Student: The target is the GmrSD restriction endonucleases N-terminal domain-containing protein from Bosea sp. RAC05: MDVLRDVAAGKLVPASFQRPYVWRGPDVEAFWTSITKEWPIGSILIWEPDASVDVSRVGRTRLGPIEPAGEPKGIILDGQNRLATFAWSLRMPGDPMPDLSLLSEAEREVWGSKQLFVFDTHERRARFAHEDEVMGEHLIVPAGIVHDSTKLWPFIRKREKQIDISDEAITWLDHFGKAVRSAQCTTTILDRASPADALDAFRHIARVGVPMSEQDFADAMAWALEDAPAAPSL

The starting binder is a nanobody: EVQLQASGGGLVQPGGSLRLSCAASGITSEIDLTSWYRQAPGKQREVVATIDSDGRTDYQDSVEGRFTISRDMAKNTVYLQMNSLKPEDTAVYFCNAGVLSGGKREYWGQGTQVTVSS

Modelled complex:
């Protein structure tokens, strides 16, 4: 099952024991750079508890700006910053913000000022933009909808009534829509594990996996920005 | 040029079912989105269900759970299975194809009448 579809549908929340969202602007940019270049974006660990587990006890109430309408299908044990970043990137101009008092410090800094992450077809780059820029004179598209024609197509039709949209802009966007569709996260699902077993799996992965440390992540970013210095730190 | 042929309408009693078909021909560009619209007498045409090239679907709230959009890639045909039909579903149903690339971005099929009455 495509984990990004579950994020968009509001079916996933982080485990209640996890720390809050900590990504800042450069992390968001690096995430989207990896997706658009079809580079690996890491692994995701999802727990899908059986019906006897009270999800409200083990899960948080939202993922990024998305509050599930009903009971969540799964609990994110690893990869919450990545999935929350994708969830934040789904926002359109005018979408409601969560109560700012409920956002982490990082969420308030990056997302709390009504910033969206977008593909800017005029500047030919992915960037942050205030939502007021999006309906301006250039085609600027929220990054999280570029792969989903059910959202992208109505957006394009609306914009075509307001501005001229070149075939070149559409071709440029289509490359990123395909990249997002092909950028699958490696996802591990713990089906019907008990809460104790799910926590044990999380602790085991943290101990035996080689998670990207803050320094390893910083080294990878520096390498990418400096035209491939001596590899590989990763 | 893309041409769309909608069919499958008819008269049915409340609670009944119908299956609409939208067959596409003349395809020279990838169809990115196929939608079913409906227009009741005196009302504006409204989108009912949508399916994209990856199989993502979206439904109007009033039909979700009762209608199912699907496609047969080999036949270039999109279906709308309409179950638990209600008198308010009475309308002319149209299929629509969205083509993101290429000059003409939207194509319409002819309507097919769906009537739900006792």
């Amino acid at each position: 099952m495509d984990v990004l579809r579950d994020v968009a549908a509001g079916k996933l929340v982080p485990a209640s024991f996890q720390r809050p969202y900590v990504w800042r602007g450069p992390d968001v940019e690096a995430f989207w750079t990896s997706i658009t270049k079809e580079w690996p974006i890491g692994s995701i660990l999802i727990w899908e508890p059986d019906a006897s587990v009270d999800v409200s006890r083990v899960g948080r109430t939202r993922l990024g700006p998305i509050e599930p309408a009903g009971e969540p299908k799964g609990i994110i044990l690893d990869g919450q910053n990545r999935l929350a970043t994708f969830a934040w990137s789904l926002r359109m101009p005018g979408d409601p913000m969560p109560d700012l008092s409920l956002l982490s410090e990082a969420e308030r800094e990056v997302w709390g000022s009504k910033q969206l992450f977008v593909f800017d077809t005029h500047e030919r780059r992915a960037r942050f933009a205030h939502e007021d820029e999006v309906m301006g004179e250039h085609l600027i598209v929220p990054a999280g909808i570029v792969h989903d024609s059910t959202k992208l197509w109505p957006f394009i039709r609306k914009r075509e009534k307001q501005i001229d949209i070149s075939d070149e802009a559409i071709t440029w966007l289509d490359h990123f829509g395909k990249a997002v569709r092909s950028a699958q996260c490696t996802t591990t699902i713990l089906d019907r594990a008990s809460p104790a077993d799910a926590l044990d799996a999380f602790r085991h992965i943290a101990r035996v996996g080689v998670p990207m440390s803050e320094q390893d992540f910083a080294d990878a970013m520096a390498w990418a920005l400096e035209d491939a210095p001596a590899a590989p730190s990763l | 040029e893309v041409q769309l042929q909608a069919s499958g309408g008819g008269l049915v009693q409340p609670g009944g079912s119908l299956r609409l078909s939208c067959a596409a021909s003349g395809i020279t560009s990838e169809i990115d989105l196929t939608s079913w619209y409906r227009q009741a007498p005196g009302k504006q045409r409204e989108v009912v269900a949508t399916i994209d090239s990856d199989g993502r679907t979206d439904y109007q709230d009033s039909v979700e759970g009762r209608f199912t959009i699907s496609r047969d890639m080999a036949k270039n045909t999109v279906y709308l299975q309409m179950n638990s039909l209600k008198p308010e579903d009475t309308a002319v149903y149209f299929c629509n194809a969205g083509v993101l690339s290429g000059g003409k971005r939207e194509y319409w099929g002819q309507g097919t009448q769906v009537t739900v009455s006792s």

Where do they meet?

Tutor: On a mostly helical patch, where the target's S149, T150 and W153 lie among charged residues, including D148, R157, E160, D167 and R181. All three of the binder's CDR loops take part, as does framework Y37. Numbering is sequential along each chain, with no antibody scheme. Every structure and binding effect here is computed, not measured in a laboratory.

Student: Taking that binder as the working design, might the D52S, D54G variant be expected to bind more poorly?

Tutor: Yes, poorer binding is expected. In CDR2, D52 hydrogen-bonds to the backbone of target S149, and D54 forms a salt bridge with target R181. The variant has no reliable placement, so its contacts are unknown, but losing either link could matter.

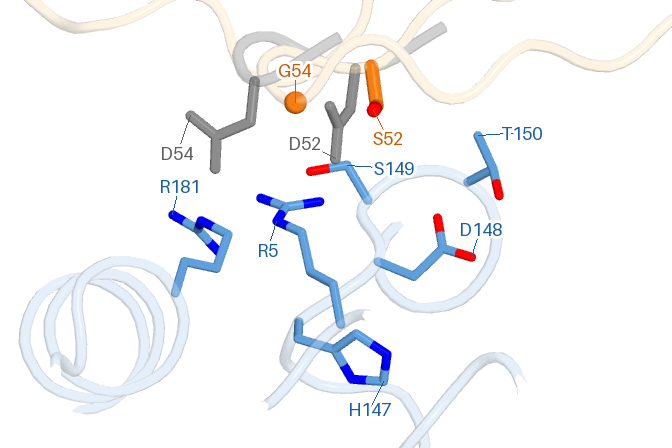
D52S and D54G near target D148, S149 and R181, with old side chains gray, new ones orange and target residues blue. These views use one predicted model apiece and draw its polar contacts as dashes; the discussion ignores those that don't recur across predictions.

Student: How would you rate D52L with R105N?

Tutor: Harmful to predicted binding. Leucine cannot make D52's side-chain hydrogen bond. In CDR3, R105 lies against target W153 and pairs with E160 and D167, using a charge that asparagine lacks. No dependable complex emerges, and either swap could be responsible.

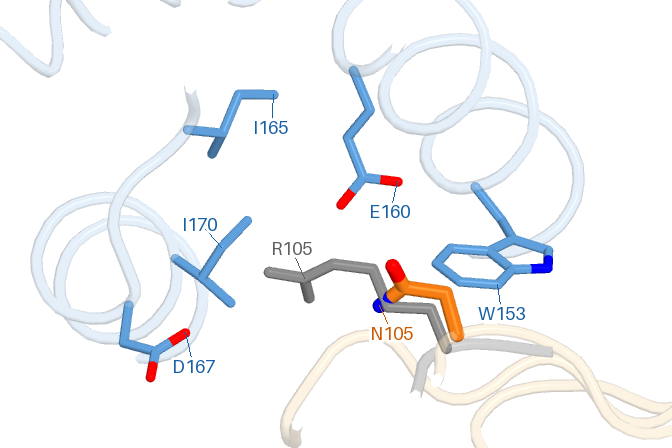
R105N laid onto the earlier pose, near target W153, E160 and D167.

Student: Does the binder bind better with D52T and R56E?

Tutor: No, it is predicted to bind worse, with an uncertain position. R56 in CDR2 forms a salt bridge with target D2 and rests against R5 and D148. Glutamate might suit R5 yet repel both aspartates, though its effect cannot be separated from losing D52.

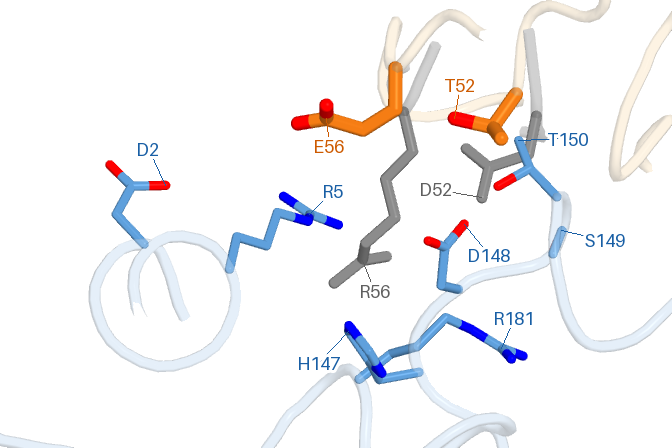
D52T and R56E near target D2, R5, D148 and S149.

Student: In which direction do G98A and R105P push binding?

Tutor: Downward, in the prediction. G98 in CDR3 only grazes target W153, and the variant's contacts are unresolved. Proline removes R105's charge and restricts the backbone, while alanine adds bulk, so there are several possible causes.

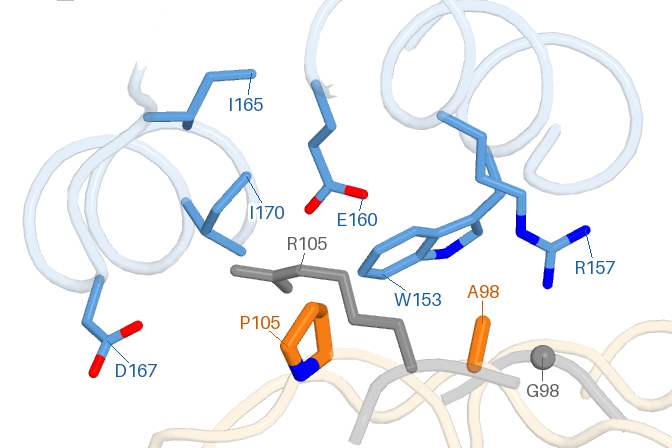
G98A and R105P near target W153, E160 and D167.

Student: If we swap in L33F and R56D, does the binder hold on any differently?

Tutor: Yes, its modelled hold weakens, and it finds no clear seat. L33 in CDR1 fits against target S149, T150 and W153. Phenylalanine may crowd that spot, or the new aspartate may be repelled by target D2 and D148.

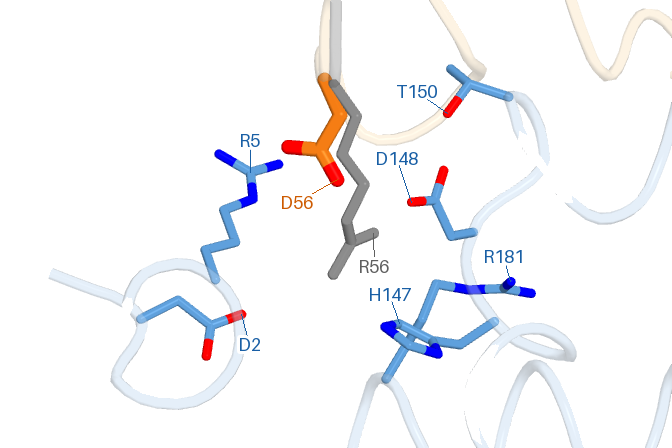
R56D laid onto the earlier pose, near target D2, R5 and D148.

Student: Might R105Y alone be expected to bind more poorly?

Tutor: Yes, poorer binding is expected, with no trustworthy arrangement. Tyrosine could in principle lie against target W153, but it cannot form salt bridges with E160 and D167. This single swap suggests that the positive charge matters.

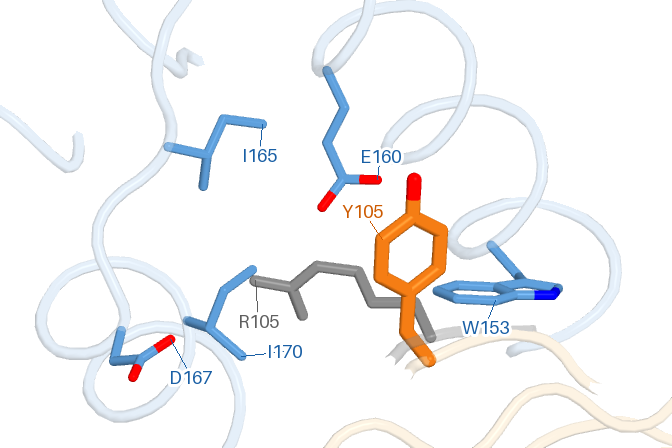
R105Y laid onto the earlier pose, near target W153, E160 and D167.

Student: How would you rate L33Y with V99F?

Tutor: Harmful, the prediction says. L33 nestles against target W153, which V99 in CDR3 just brushes. Two aromatic rings may be too bulky there, but the variant's position is too uncertain to show a clash.

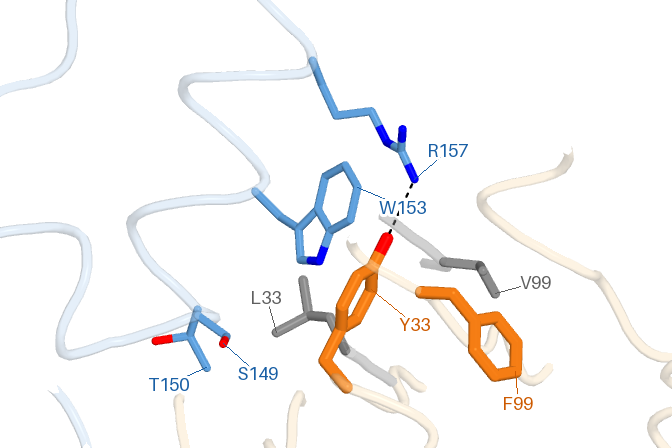
L33Y and V99F near target S149, T150 and W153.

Student: Does the binder bind better with D58S?

Tutor: No, predicted binding is about the same. D58 in CDR2 hardly reaches target T150, whereas serine settles against it without evident benefit. The charge seems dispensable. The working design is still the starting sequence.

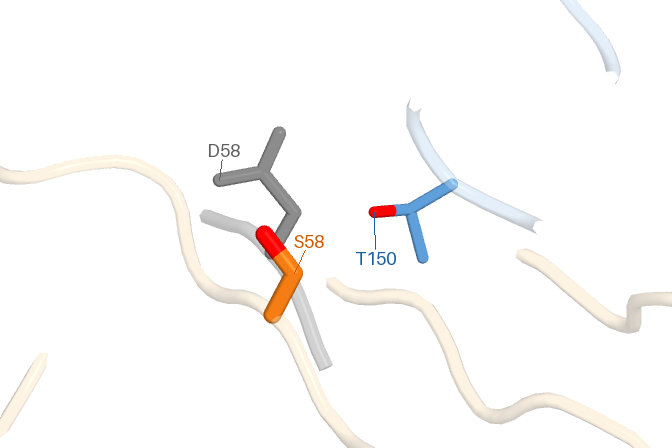
D58S beside target T150.

Student: In which direction does L100V push binding?

Tutor: Downward, as computed. L100 in CDR3 sits against target W153 and I170, a hydrophobic surface. Valine is shorter and branches nearer the backbone, so it may not reach as well, although no reliable complex confirms that.

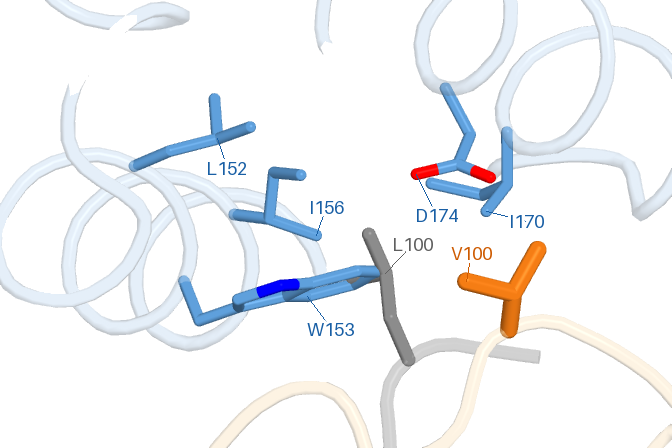
L100V near target W153, I156 and I170.

Student: If we swap in G98D, does the binder hold on any differently?

Tutor: Yes, it is expected to hold less well, and its placement becomes unclear. Glycine only skims target W153. Aspartate would bring bulk and charge beside that ring, and might also disturb the loop's shape.

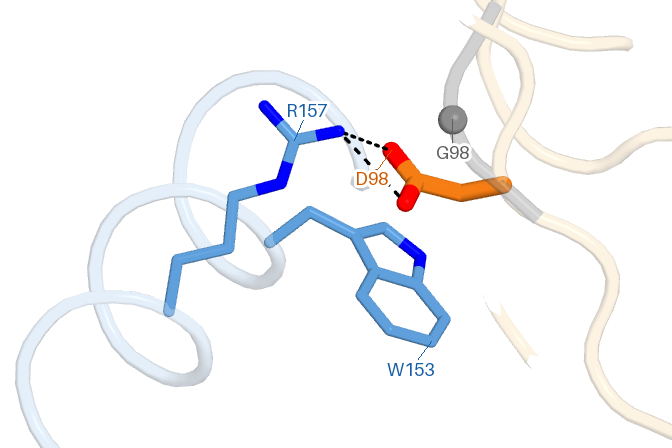
G98D near target W153 and R157.

Student: Might the D32N, G55D variant be expected to bind more poorly?

Tutor: No; it is predicted to bind better, and both swaps enter the working design. Position 32 in CDR1 grazes target S149 before and after, while position 55 in CDR2 has no lasting contact either way. Elsewhere, binder R105 trades packing on target W153 for a backbone hydrogen bond to it, binder E106 comes against W153, and L33 leaves target T150. The swapped residues' own contacts don't explain the gain.

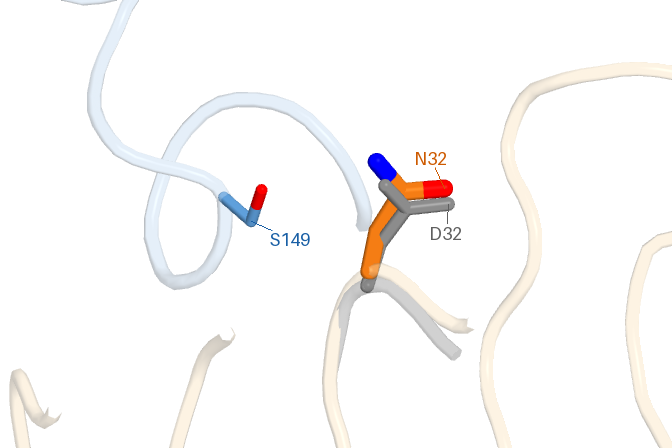
D32N beside target S149.

Student: How would you rate R56N with G103H?

Tutor: Very harmful to predicted binding, so neither stays. R56 lies against target R5 and D148; asparagine keeps the D148 contact and hydrogen-bonds to R5. Position 103 in CDR3 makes no consistent contact before or after, but R105's backbone bond to target W153 disappears. Histidine may disturb that loop, though this step cannot separate the swaps.

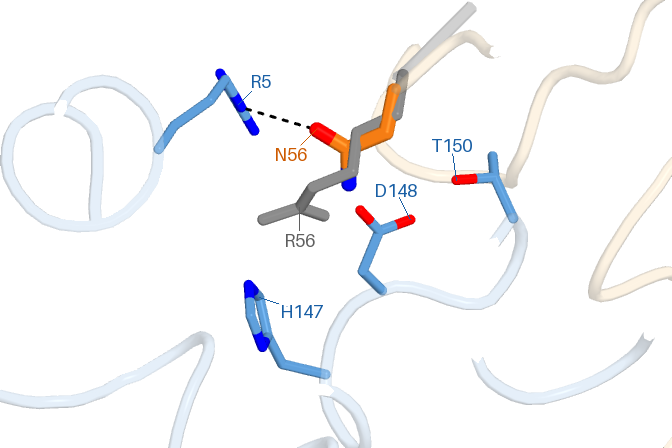
R56N near target R5, H147 and D148.

Student: Does the binder bind better with R56M alone?

Tutor: No, worse, according to the prediction. Methionine still rests against target R5 and D148, and removes a positive charge close to R5. That sounds helpful, but arginine's polar tip perhaps contributes more near acidic D148 than the repulsion costs. R56 stays.

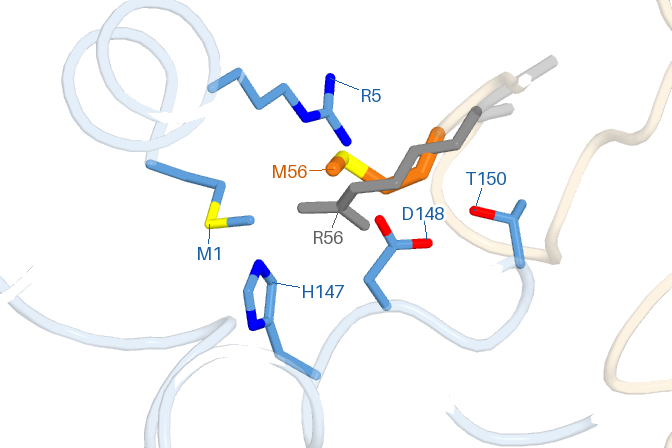
R56M near target R5, H147 and D148.

Student: In which direction does N32T push binding?

Tutor: Sharply downward in the prediction, leaving no credible placement. N32 only brushes target S149, so its contacts don't explain so large a loss. Threonine's branching may alter the shape of CDR1. N32 stays.

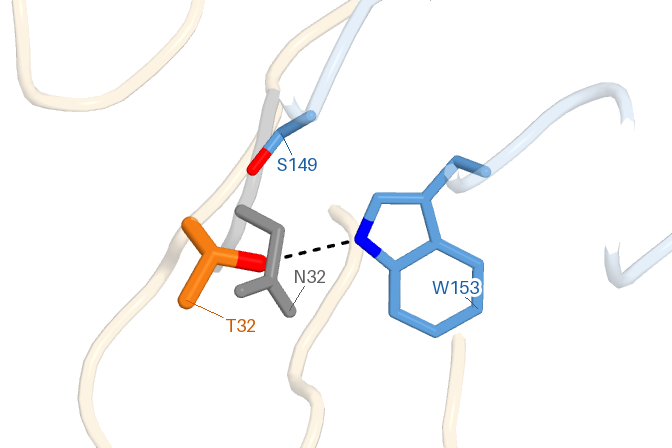
N32T near target S149 and W153.

Student: If we swap in N96H, does the binder hold on any differently?

Tutor: Yes, it is predicted to hold on better. At the base of CDR3, asparagine scarcely reaches target W153, while histidine lies against it. The larger, flat ring plausibly suits the tryptophan. N96H joins the working design.

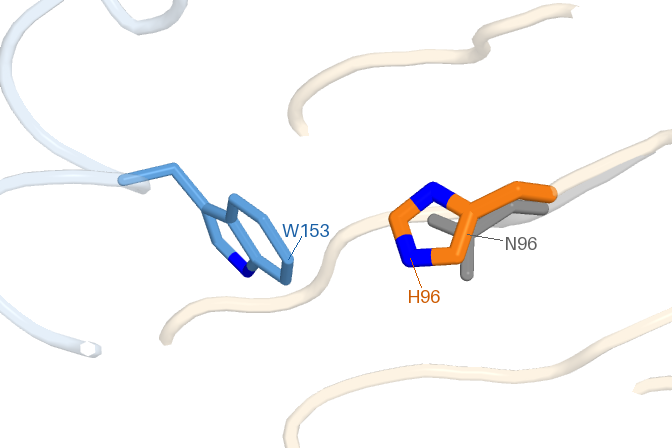
N96H beside target W153.

Student: Might the G102Y, R105K variant be expected to bind more poorly?

Tutor: No; better binding is expected, and both swaps are kept. In CDR3, G102 grazes target D167, and tyrosine grazes both D167 and T171. Lysine pairs with D167, replacing arginine's contacts with target W153, R157 and E160.

The binder also shifts. Its E30 gains a salt bridge with target K178, and N32 gains hydrogen bonds to target S149 and W153. Meanwhile, R56 stops packing against target R5, and target W153 loses H96's packing and V99's backbone bond. The benefit may come from this new seating, and neither swap can take sole credit.

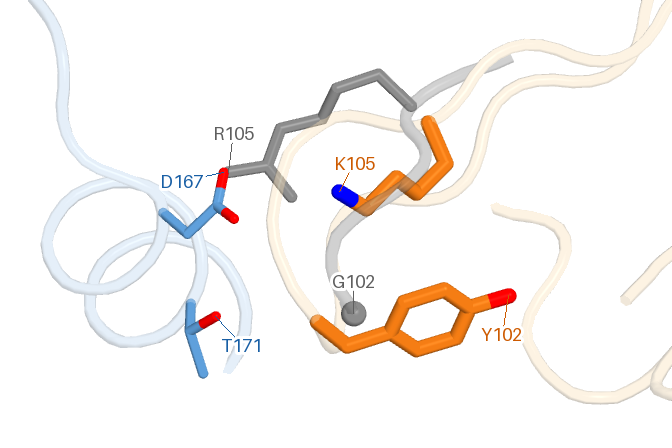
G102Y and R105K near target D167 and T171, with the old binder laid onto the new pose.

Student: How would you rate K105Y?

Tutor: Very harmful to predicted binding, so lysine stays. Tyrosine cannot keep the salt bridge with target D167, and the variant has no convincing position. As with R105Y, the likely lesson is that this acidic patch prefers a positive partner.

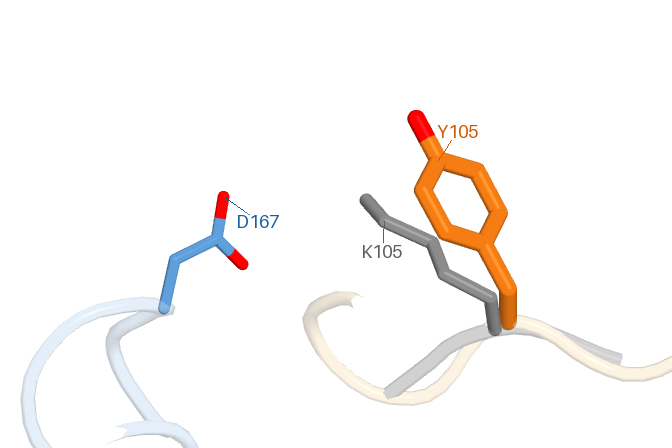
K105Y beside target D167.

Student: Which design comes out best overall?

Tutor: The one carrying D32N, G55D, N96H, G102Y and R105K. It is predicted to bind far better than the start, with a confidently modelled interface: EVQLQASGGGLVQPGGSLRLSCAASGITSEINLTSWYRQAPGKQREVVATIDSDDRTDYQDSVEGRFTISRDMAKNTVYLQMNSLKPEDTAVYFCHAGVLSYGKKEYWGQGTQVTVSS

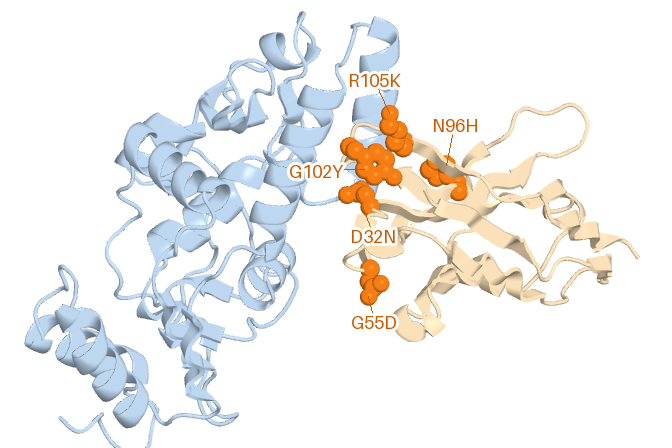
The whole final complex, with the target pale blue, the binder pale orange and side chains that differ from the start as orange spheres.

Student: What does this target want from a binder?

Tutor: The predictions favor close packing around target W153, with leucines at binder positions 33 and 100, and polar partners nearby. These include N32, bonding to target S149 and W153, and H96, which ends up joining Y37 in hydrogen-bonding to target R157.

Around that center, they favor complementary charges. Binder E30 pairs with target K178, D54 with R181, K104 with E160, K105 with D167, and E106 with R157. Of these, only position 105 is tested alone, and it appears to need a long, positive side chain. In CDR2, they favor keeping R56 against target H147 and D148, and probably D52 for its bond to S149, while position 58 tolerates serine.

They argue against an uncharged residue at 105, methionine at 56, valine at 100, aspartate at 98 and threonine at 32. Aromatics at 33, acids at 56 and replacements for D52 also look unfavorable, though that evidence comes only from paired swaps.